Client: Which surface of the target, a PIN domain-containing protein from Streptomycetaceae, does this 64-residue minibinder cover?

Consultant: A hydrophobic patch spanning helix and strand, with charged residues around it.

Client: Here is the target: MKRRGGEHAPPLRVFVLDCEALSLAVRGDRKMIAWLDLAARGEAEVVTSPMTLVEAYDCRMTEQRWDWVLSRLKVADIGKDEARQARRLLADTKLHGHKYAIDAVLAVVARQQQGQVTVFASDVDDLEKLVPDTVVVKKV

And the starting binder, where all substitutions are made: SREERRRRQLAQILDLFEAFPRVARESGGRLVFRNSSGEELTPEEAAEAFLDNDDDDVSIELLQ

Modelled complex:
Amino acid sequence: MKRRGGEHAPPLRVFVLDCEALSLAVRGDRKMIAWLDLAARGEAEVVTSPMTLVEAYDCRMTEQRWDWVLSRLKVADIGKDEARQARRLLADTKLHGHKYAIDAVLAVVARQQQGQVTVFASDVDDLEKLVPDTVVVKKV
Amino acid sequence: SREERRRRQLAQILDLFEAFPRVARESGGRLVFRNSSGEELTPEEAAEAFLDNDDDDVSIELLQ
Repeated sequence: MKRRGGEHAPPLRVFVLDCEALSLAVRGDRKMIAWLDLAARGEAEVVTSPMTLVEAYDCRMTEQRWDWVLSRLKVADIGKDEARQARRLLADTKLHGHKYAIDAVLAVVARQQQGQVTVFASDVDDLEKLVPDTVVVKKV
Repeated sequence: SREERRRRQLAQILDLFEAFPRVARESGGRLVFRNSSGEELTPEEAAEAFLDNDDDDVSIELLQ
């Protein structure tokens, strides 16, 4: 347990959303919305990558719906170092970047978080290859 | 081992499912966890269902 002056109680829990989880939230999926509402009430952070945000775009959804969802999450910063880490993950797991680039970046985001991390994802097997076993992957 | 991984993950998720009802009560509500059949789940049952990643998943309801 960390102890320091100046630390307020950080979130002990982080939810990381893949494209499908984010899309469900934007479409108003009841279960996904409930998780977001609980996170806001229950001291969990909700995070995604900028590539996941772009991948989840659906032109049929209103800006109001997007604004509601985006107000409930943090988009992680991804730069050269994160890209290098994602490339390393793909190499180590023998996954092809053409197909898995966005999942690899999301896995880097998940690996950078402090506390108990749950990744909400459509393809559990793919994400489980990319994150350590301390990260729970929940199927959506 | 796989059993140790499952145990650790279950403990982590159980902590989650025990924490949210406490936060809801502080706001004047009550959280209820249900399976796909509508049956109310204990936090332990909800945590196990959550980790099993099957069609009989967990829904969450805030009751006032």

Consultant: The patch includes the target's Phe15, Trp35, Leu38 and Val136, bordered by Arg13, Asp133 and Lys138. Every structure and outcome here is computed, not measured at the bench.

Client: In the first trial, do Gln12 to Met, Asp15 to Lys and Leu16 to Phe make a better binder?

Consultant: No, a worse one is predicted. Lys15 loses the salt bridge to the target's Arg13, Met12 trades a hydrogen bond to target Val117 for one to Gln116, and Phe16 keeps leucine's partners. Putting lysine near arginine may hurt, but no substitution is isolated.

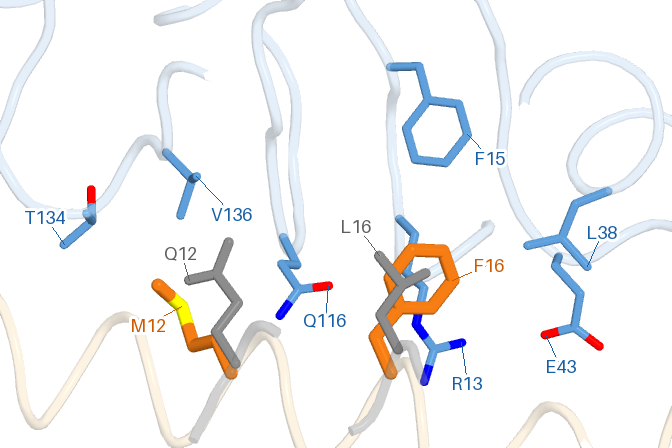
Gln12 to Met and Leu16 to Phe near target Arg13, Phe15 and Gln116, with old side chains gray, new ones orange and target residues blue. Throughout, dashed lines are the polar contacts of just the one model drawn; the text follows the consensus of the predictions, so the two can differ.

Client: Does the Phe50 to Leu variant hold on as well as the starting design?

Consultant: No, it is predicted to hold on far less well. Phe50, in the second helix, rests against the target's Trp35, Thr118, Phe120 and Lys138. Leucine may underfill that space, though the variant cannot be placed reliably.

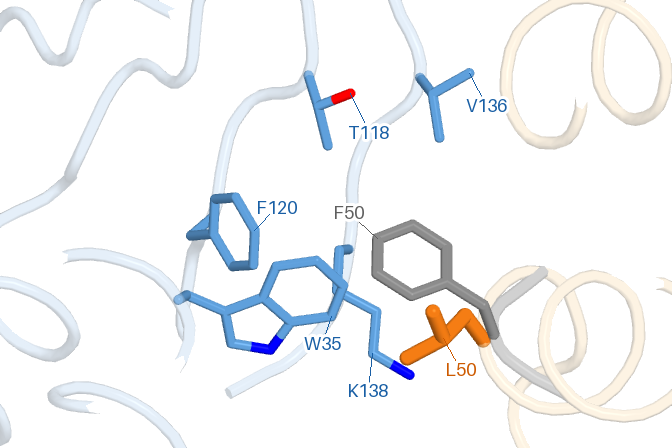
Phe50 to Leu, overlaid on the earlier pose, near target Trp35, Thr118 and Phe120.

Client: Is Phe20 to Asn deleterious to binding?

Consultant: Yes, deleterious in the prediction. This first-helix ring covers the target's Phe15, Trp35 and Leu38. Small, polar asparagine makes no lasting contact, presumably leaving that greasy surface poorly covered.

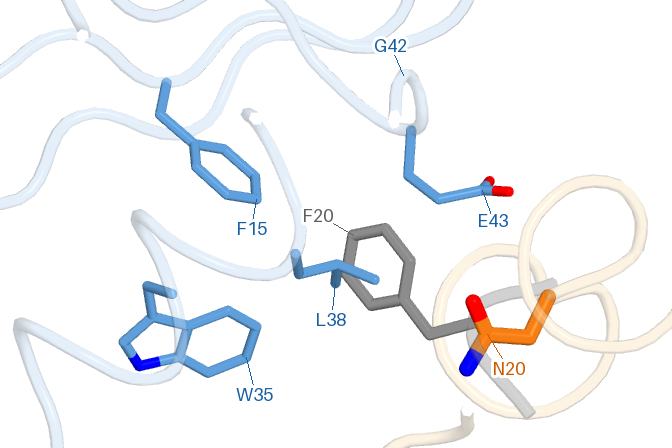
Phe20 to Asn near target Phe15, Trp35 and Leu38.

Client: Does Leu16 to Met make a better binder?

Consultant: Yes, a far better one is predicted, and it becomes the running best. Both side chains reach from the first helix to the target's Arg13 and Phe15, so the partners alone don't explain it. Unbranched, flexible methionine may fit them more comfortably.

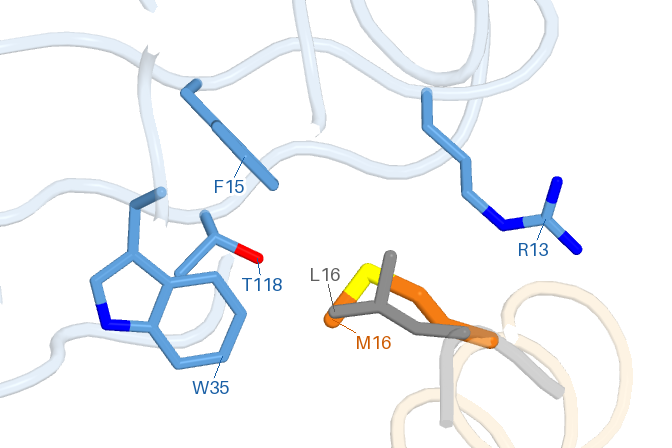
Leu16 to Met near target Arg13 and Phe15.

Client: With Met16 to Glu, does it still hold on as well?

Consultant: No, its predicted hold weakens, so methionine stays. Glutamate touches the target's Arg13 and Gln116 but leaves Phe15, and binder Asp15 loses its salt bridge. The position seems to need a nonpolar side chain despite the nearby positive charge.

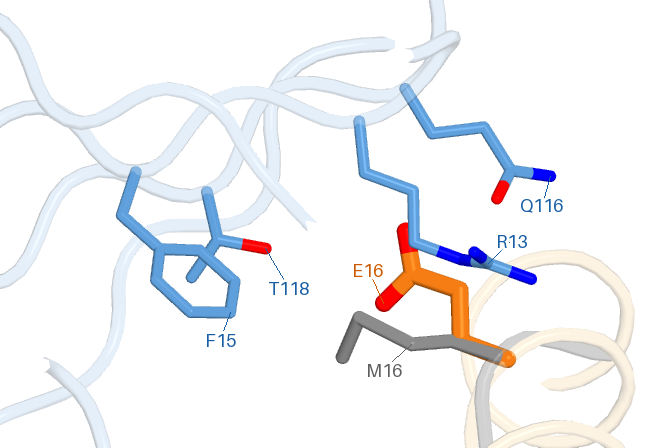
Met16 to Glu near target Arg13, Phe15 and Gln116.

Client: Are Ser27 to Gln, Glu40 to Pro and Ile60 to Pro together deleterious?

Consultant: No, they are predicted to be advantageous, and all join the running best. Pro60, in the second strand, keeps isoleucine's contacts with the target's Ala34, Trp35 and Leu38. Position 27 still only grazes target Arg41, and loop position 40 still has no stable partner. The binder's Met16 and Phe33 now reach target Trp35, which may help, but the credit can't be divided.

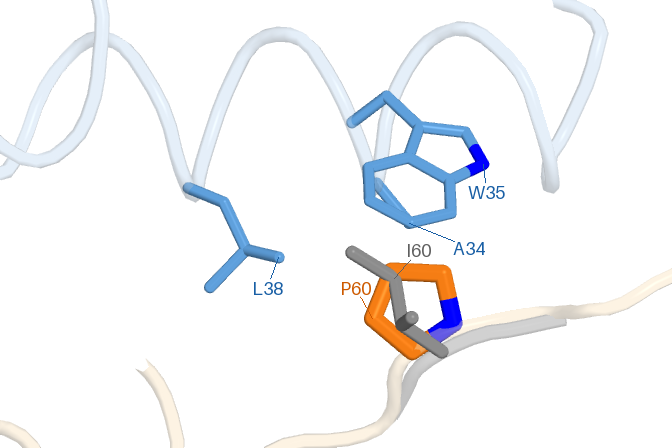
Ile60 to Pro near target Ala34, Trp35 and Leu38.

Client: Does Leu62 to Val improve the binder?

Consultant: No, it is predicted to be worse. On the second strand, valine engages the target's Arg41 more than leucine does, but the binder's Met16 and Phe33 lose target Trp35. Those losses may not be the cause. Leucine stays.

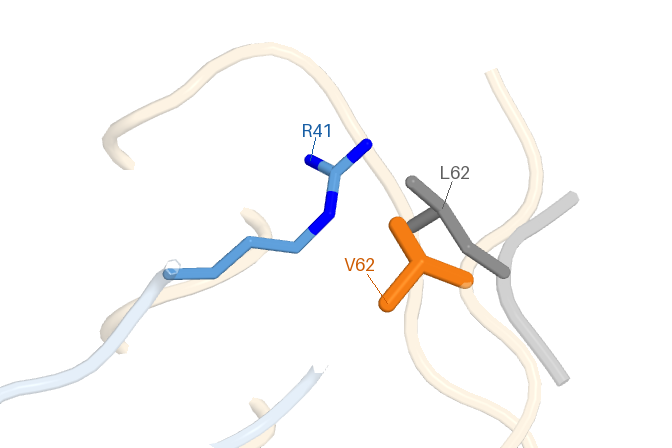
Leu62 to Val near target Arg41.

Client: Does the Ser59 to Thr variant hold on as well?

Consultant: Yes, just as well by prediction, and serine stays. Either residue lies against the target's Lys31, so the extra methyl on this strand apparently adds little.

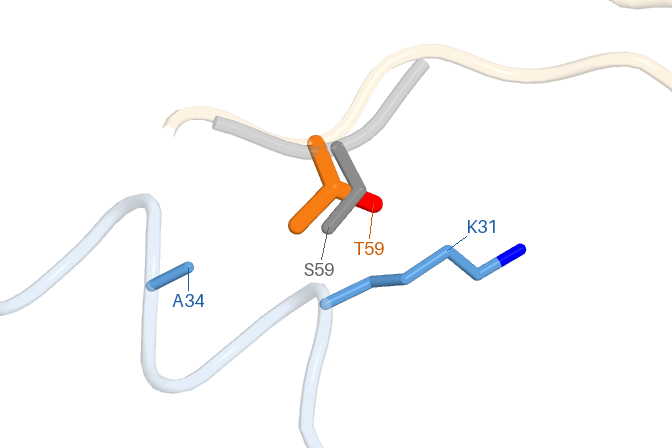
Ser59 to Thr near target Lys31 and Ala34.

Client: Is combining Arg8 to Gln, Ile13 to His and Met16 to Ala deleterious?

Consultant: Yes, severely so in the prediction. Ala16 keeps the target's Arg13 but loses Phe15 and Trp35, and binder Phe20 also leaves Phe15. His13 keeps target Val136 and adds Gln116, while Gln8 loses a faint touch on Asp133. Uncovering the aromatics is a plausible cause, though the substitutions aren't separated.

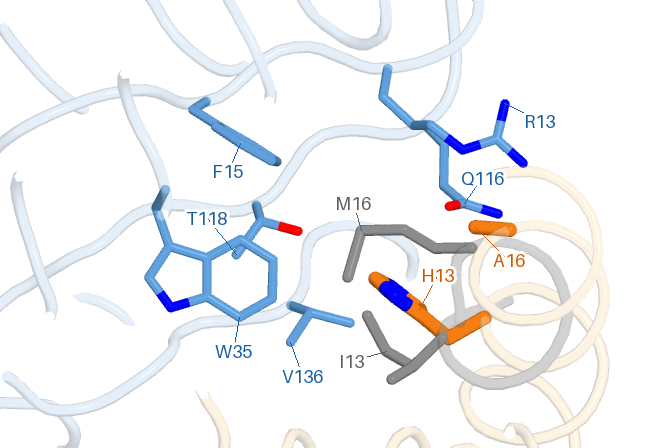
Ile13 to His and Met16 to Ala near target Phe15, Trp35 and Val136.

Client: Does Val23 to Gln make a better binder?

Consultant: No, it is predicted to be no different and isn't kept. Both residues meet the target's Glu43 from the first helix. The binder's Met16 and Phe33 lose target Trp35 here too, so those contacts seem dispensable.

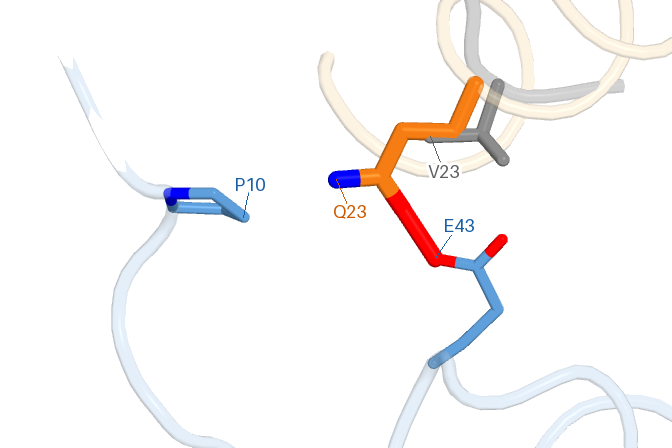
Val23 to Gln near target Pro10 and Glu43.

Client: With Arg5 to Tyr, Phe33 to Leu and Phe50 to Tyr, does it hold on as well?

Consultant: No, the predicted hold is far weaker. Tyr5 gives up the salt bridge to target Glu128, and Leu33 leaves target Trp35. Tyr50 hydrogen-bonds to the target's Thr118 and reaches Val136, but loses Phe120 and the backbone hydrogen bond to Lys138. Any of these losses could contribute.

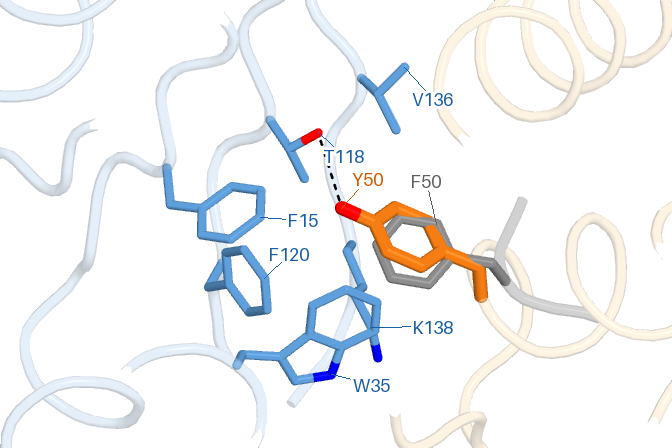
Phe50 to Tyr near target Trp35, Thr118 and Phe120.

Client: Are Arg5 to Ser, Phe20 to Arg and Pro60 to Met deleterious?

Consultant: Yes, as modelled, and the binder shifts on the target. Ser5 replaces the salt bridge to target Glu128 with a hydrogen bond to Asp133. Arg20 abandons the target's Phe15 and Leu38, and Met60 exchanges Leu38 for Lys31. Lost hydrophobic cover may be their shared cost.

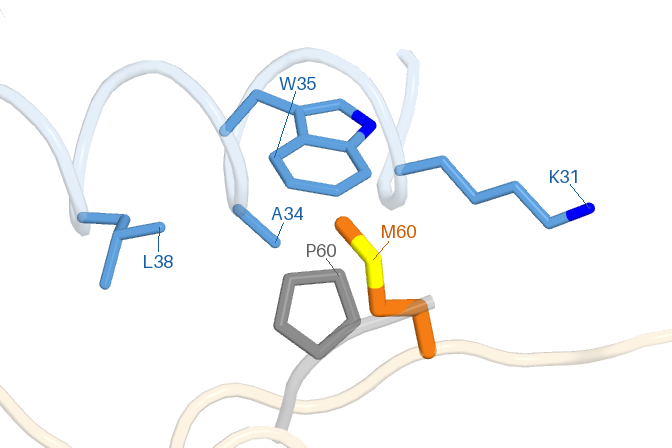
Pro60 to Met near target Lys31, Trp35 and Leu38.

Client: Do Gln9 to Glu, Phe20 to Lys and Leu62 to Tyr make a better binder?

Consultant: No, a far worse one is predicted, with no trustworthy placement to read contacts from. Gln9 hydrogen-bonds to the target's backbone at Asp133 and Val135, and glutamate lacks its donor group. Lysine would put charge where Phe20 meets hydrophobic surface, while Leu62 only brushes target Arg41. The cause remains uncertain.

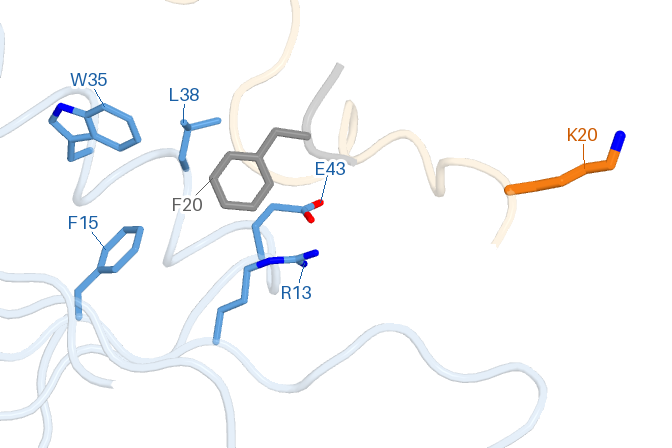
Phe20 to Lys, overlaid on the earlier pose, near target Arg13, Phe15 and Leu38.

Client: Does the Pro21 to Ala variant still hold on as well?

Consultant: Yes, and even better in the prediction, making it the running best. Neither residue has a stable target contact. Removing proline may relax the first helix: binder Phe20 and Val23 move from the target's Glu43 to Gly42, and Phe20 also reaches Ala44.

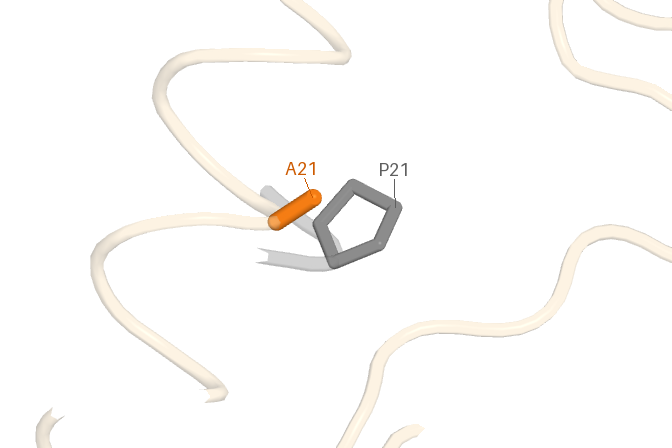
Pro21 to Ala, with no target residue near enough to draw.

Client: Is Pro60 to Tyr deleterious?

Consultant: Yes, the predicted harm is large. Tyrosine keeps the target's Trp35 and gains Lys31 but loses Ala34 and Leu38, and binder Leu31 also leaves Leu38. The ring is probably too bulky to sit snugly against this target helix.

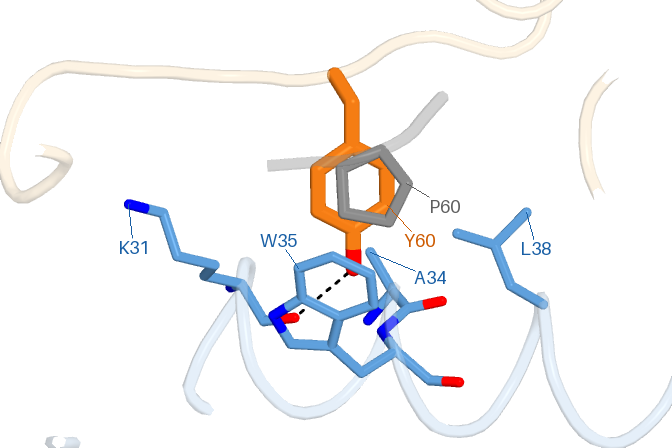
Pro60 to Tyr near target Lys31, Ala34, Trp35 and Leu38.

Client: Does Ser59 to Thr improve the current running best?

Consultant: No, again the prediction is no different, and serine stays. Threonine rests on the target's Lys31, where serine only skims Lys31 and Ala34, with no evident benefit.

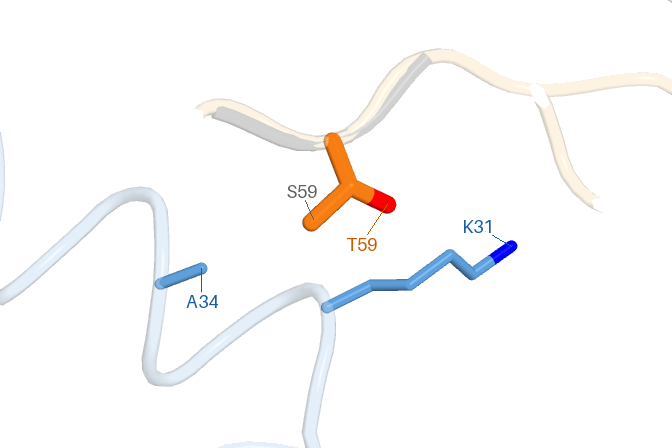
Ser59 to Thr beside target Lys31 and Ala34.

Client: Does the Asp52 to Ala variant hold on as well?

Consultant: Yes, just as well as modelled, though it isn't carried forward. Neither side chain at this second-helix position engages the target consistently, which may explain the tolerance.

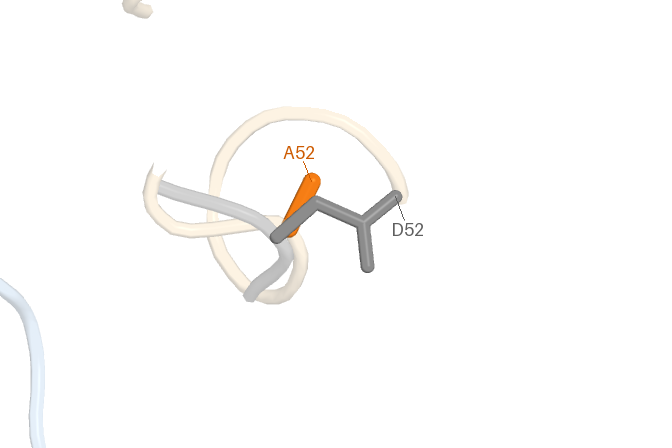
Asp52 to Ala, with no target residue close enough to show.

Client: Which design is best overall?

Consultant: The one carrying Leu16 to Met, Pro21 to Ala, Ser27 to Gln, Glu40 to Pro and Ile60 to Pro. It is predicted to bind far better than the start, with a confidently modelled interface: SREERRRRQLAQILDMFEAFARVAREQGGRLVFRNSSGEPLTPEEAAEAFLDNDDDDVSPELLQ

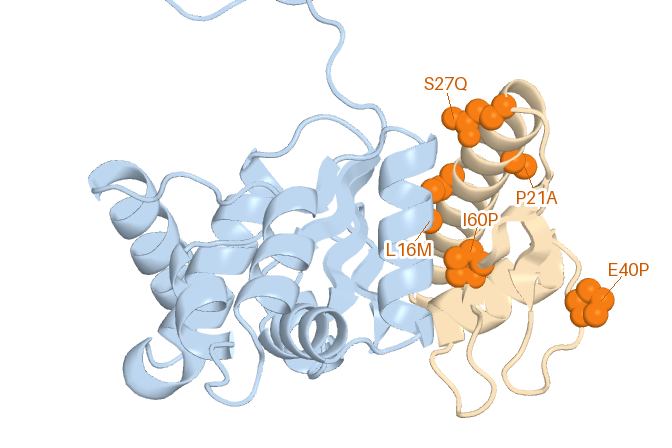
The final complex, target pale blue and binder pale orange, with side chains changed from the start as orange spheres.

Client: What does this target want from a binder?

Consultant: The predictions favor well-fitted hydrophobic cover: flexible Met16 against the target's Arg13 and Phe15, aromatic Phe20 over its Phe15 and Leu38, and Phe50 against its Trp35, Thr118 and Phe120. They favor compact proline over tyrosine at binder position 60, leucine over valine at 62, and alanine over proline at helical position 21.

Around that core, the best design keeps salt bridges from binder Arg5 to target Glu128 and binder Asp15 to target Arg13, plus Gln9's hydrogen bond to the target backbone, though none is tested alone. The predictions argue against polar or charged replacements at 16 and 20, shrinking Phe50, and a bulky ring at 60.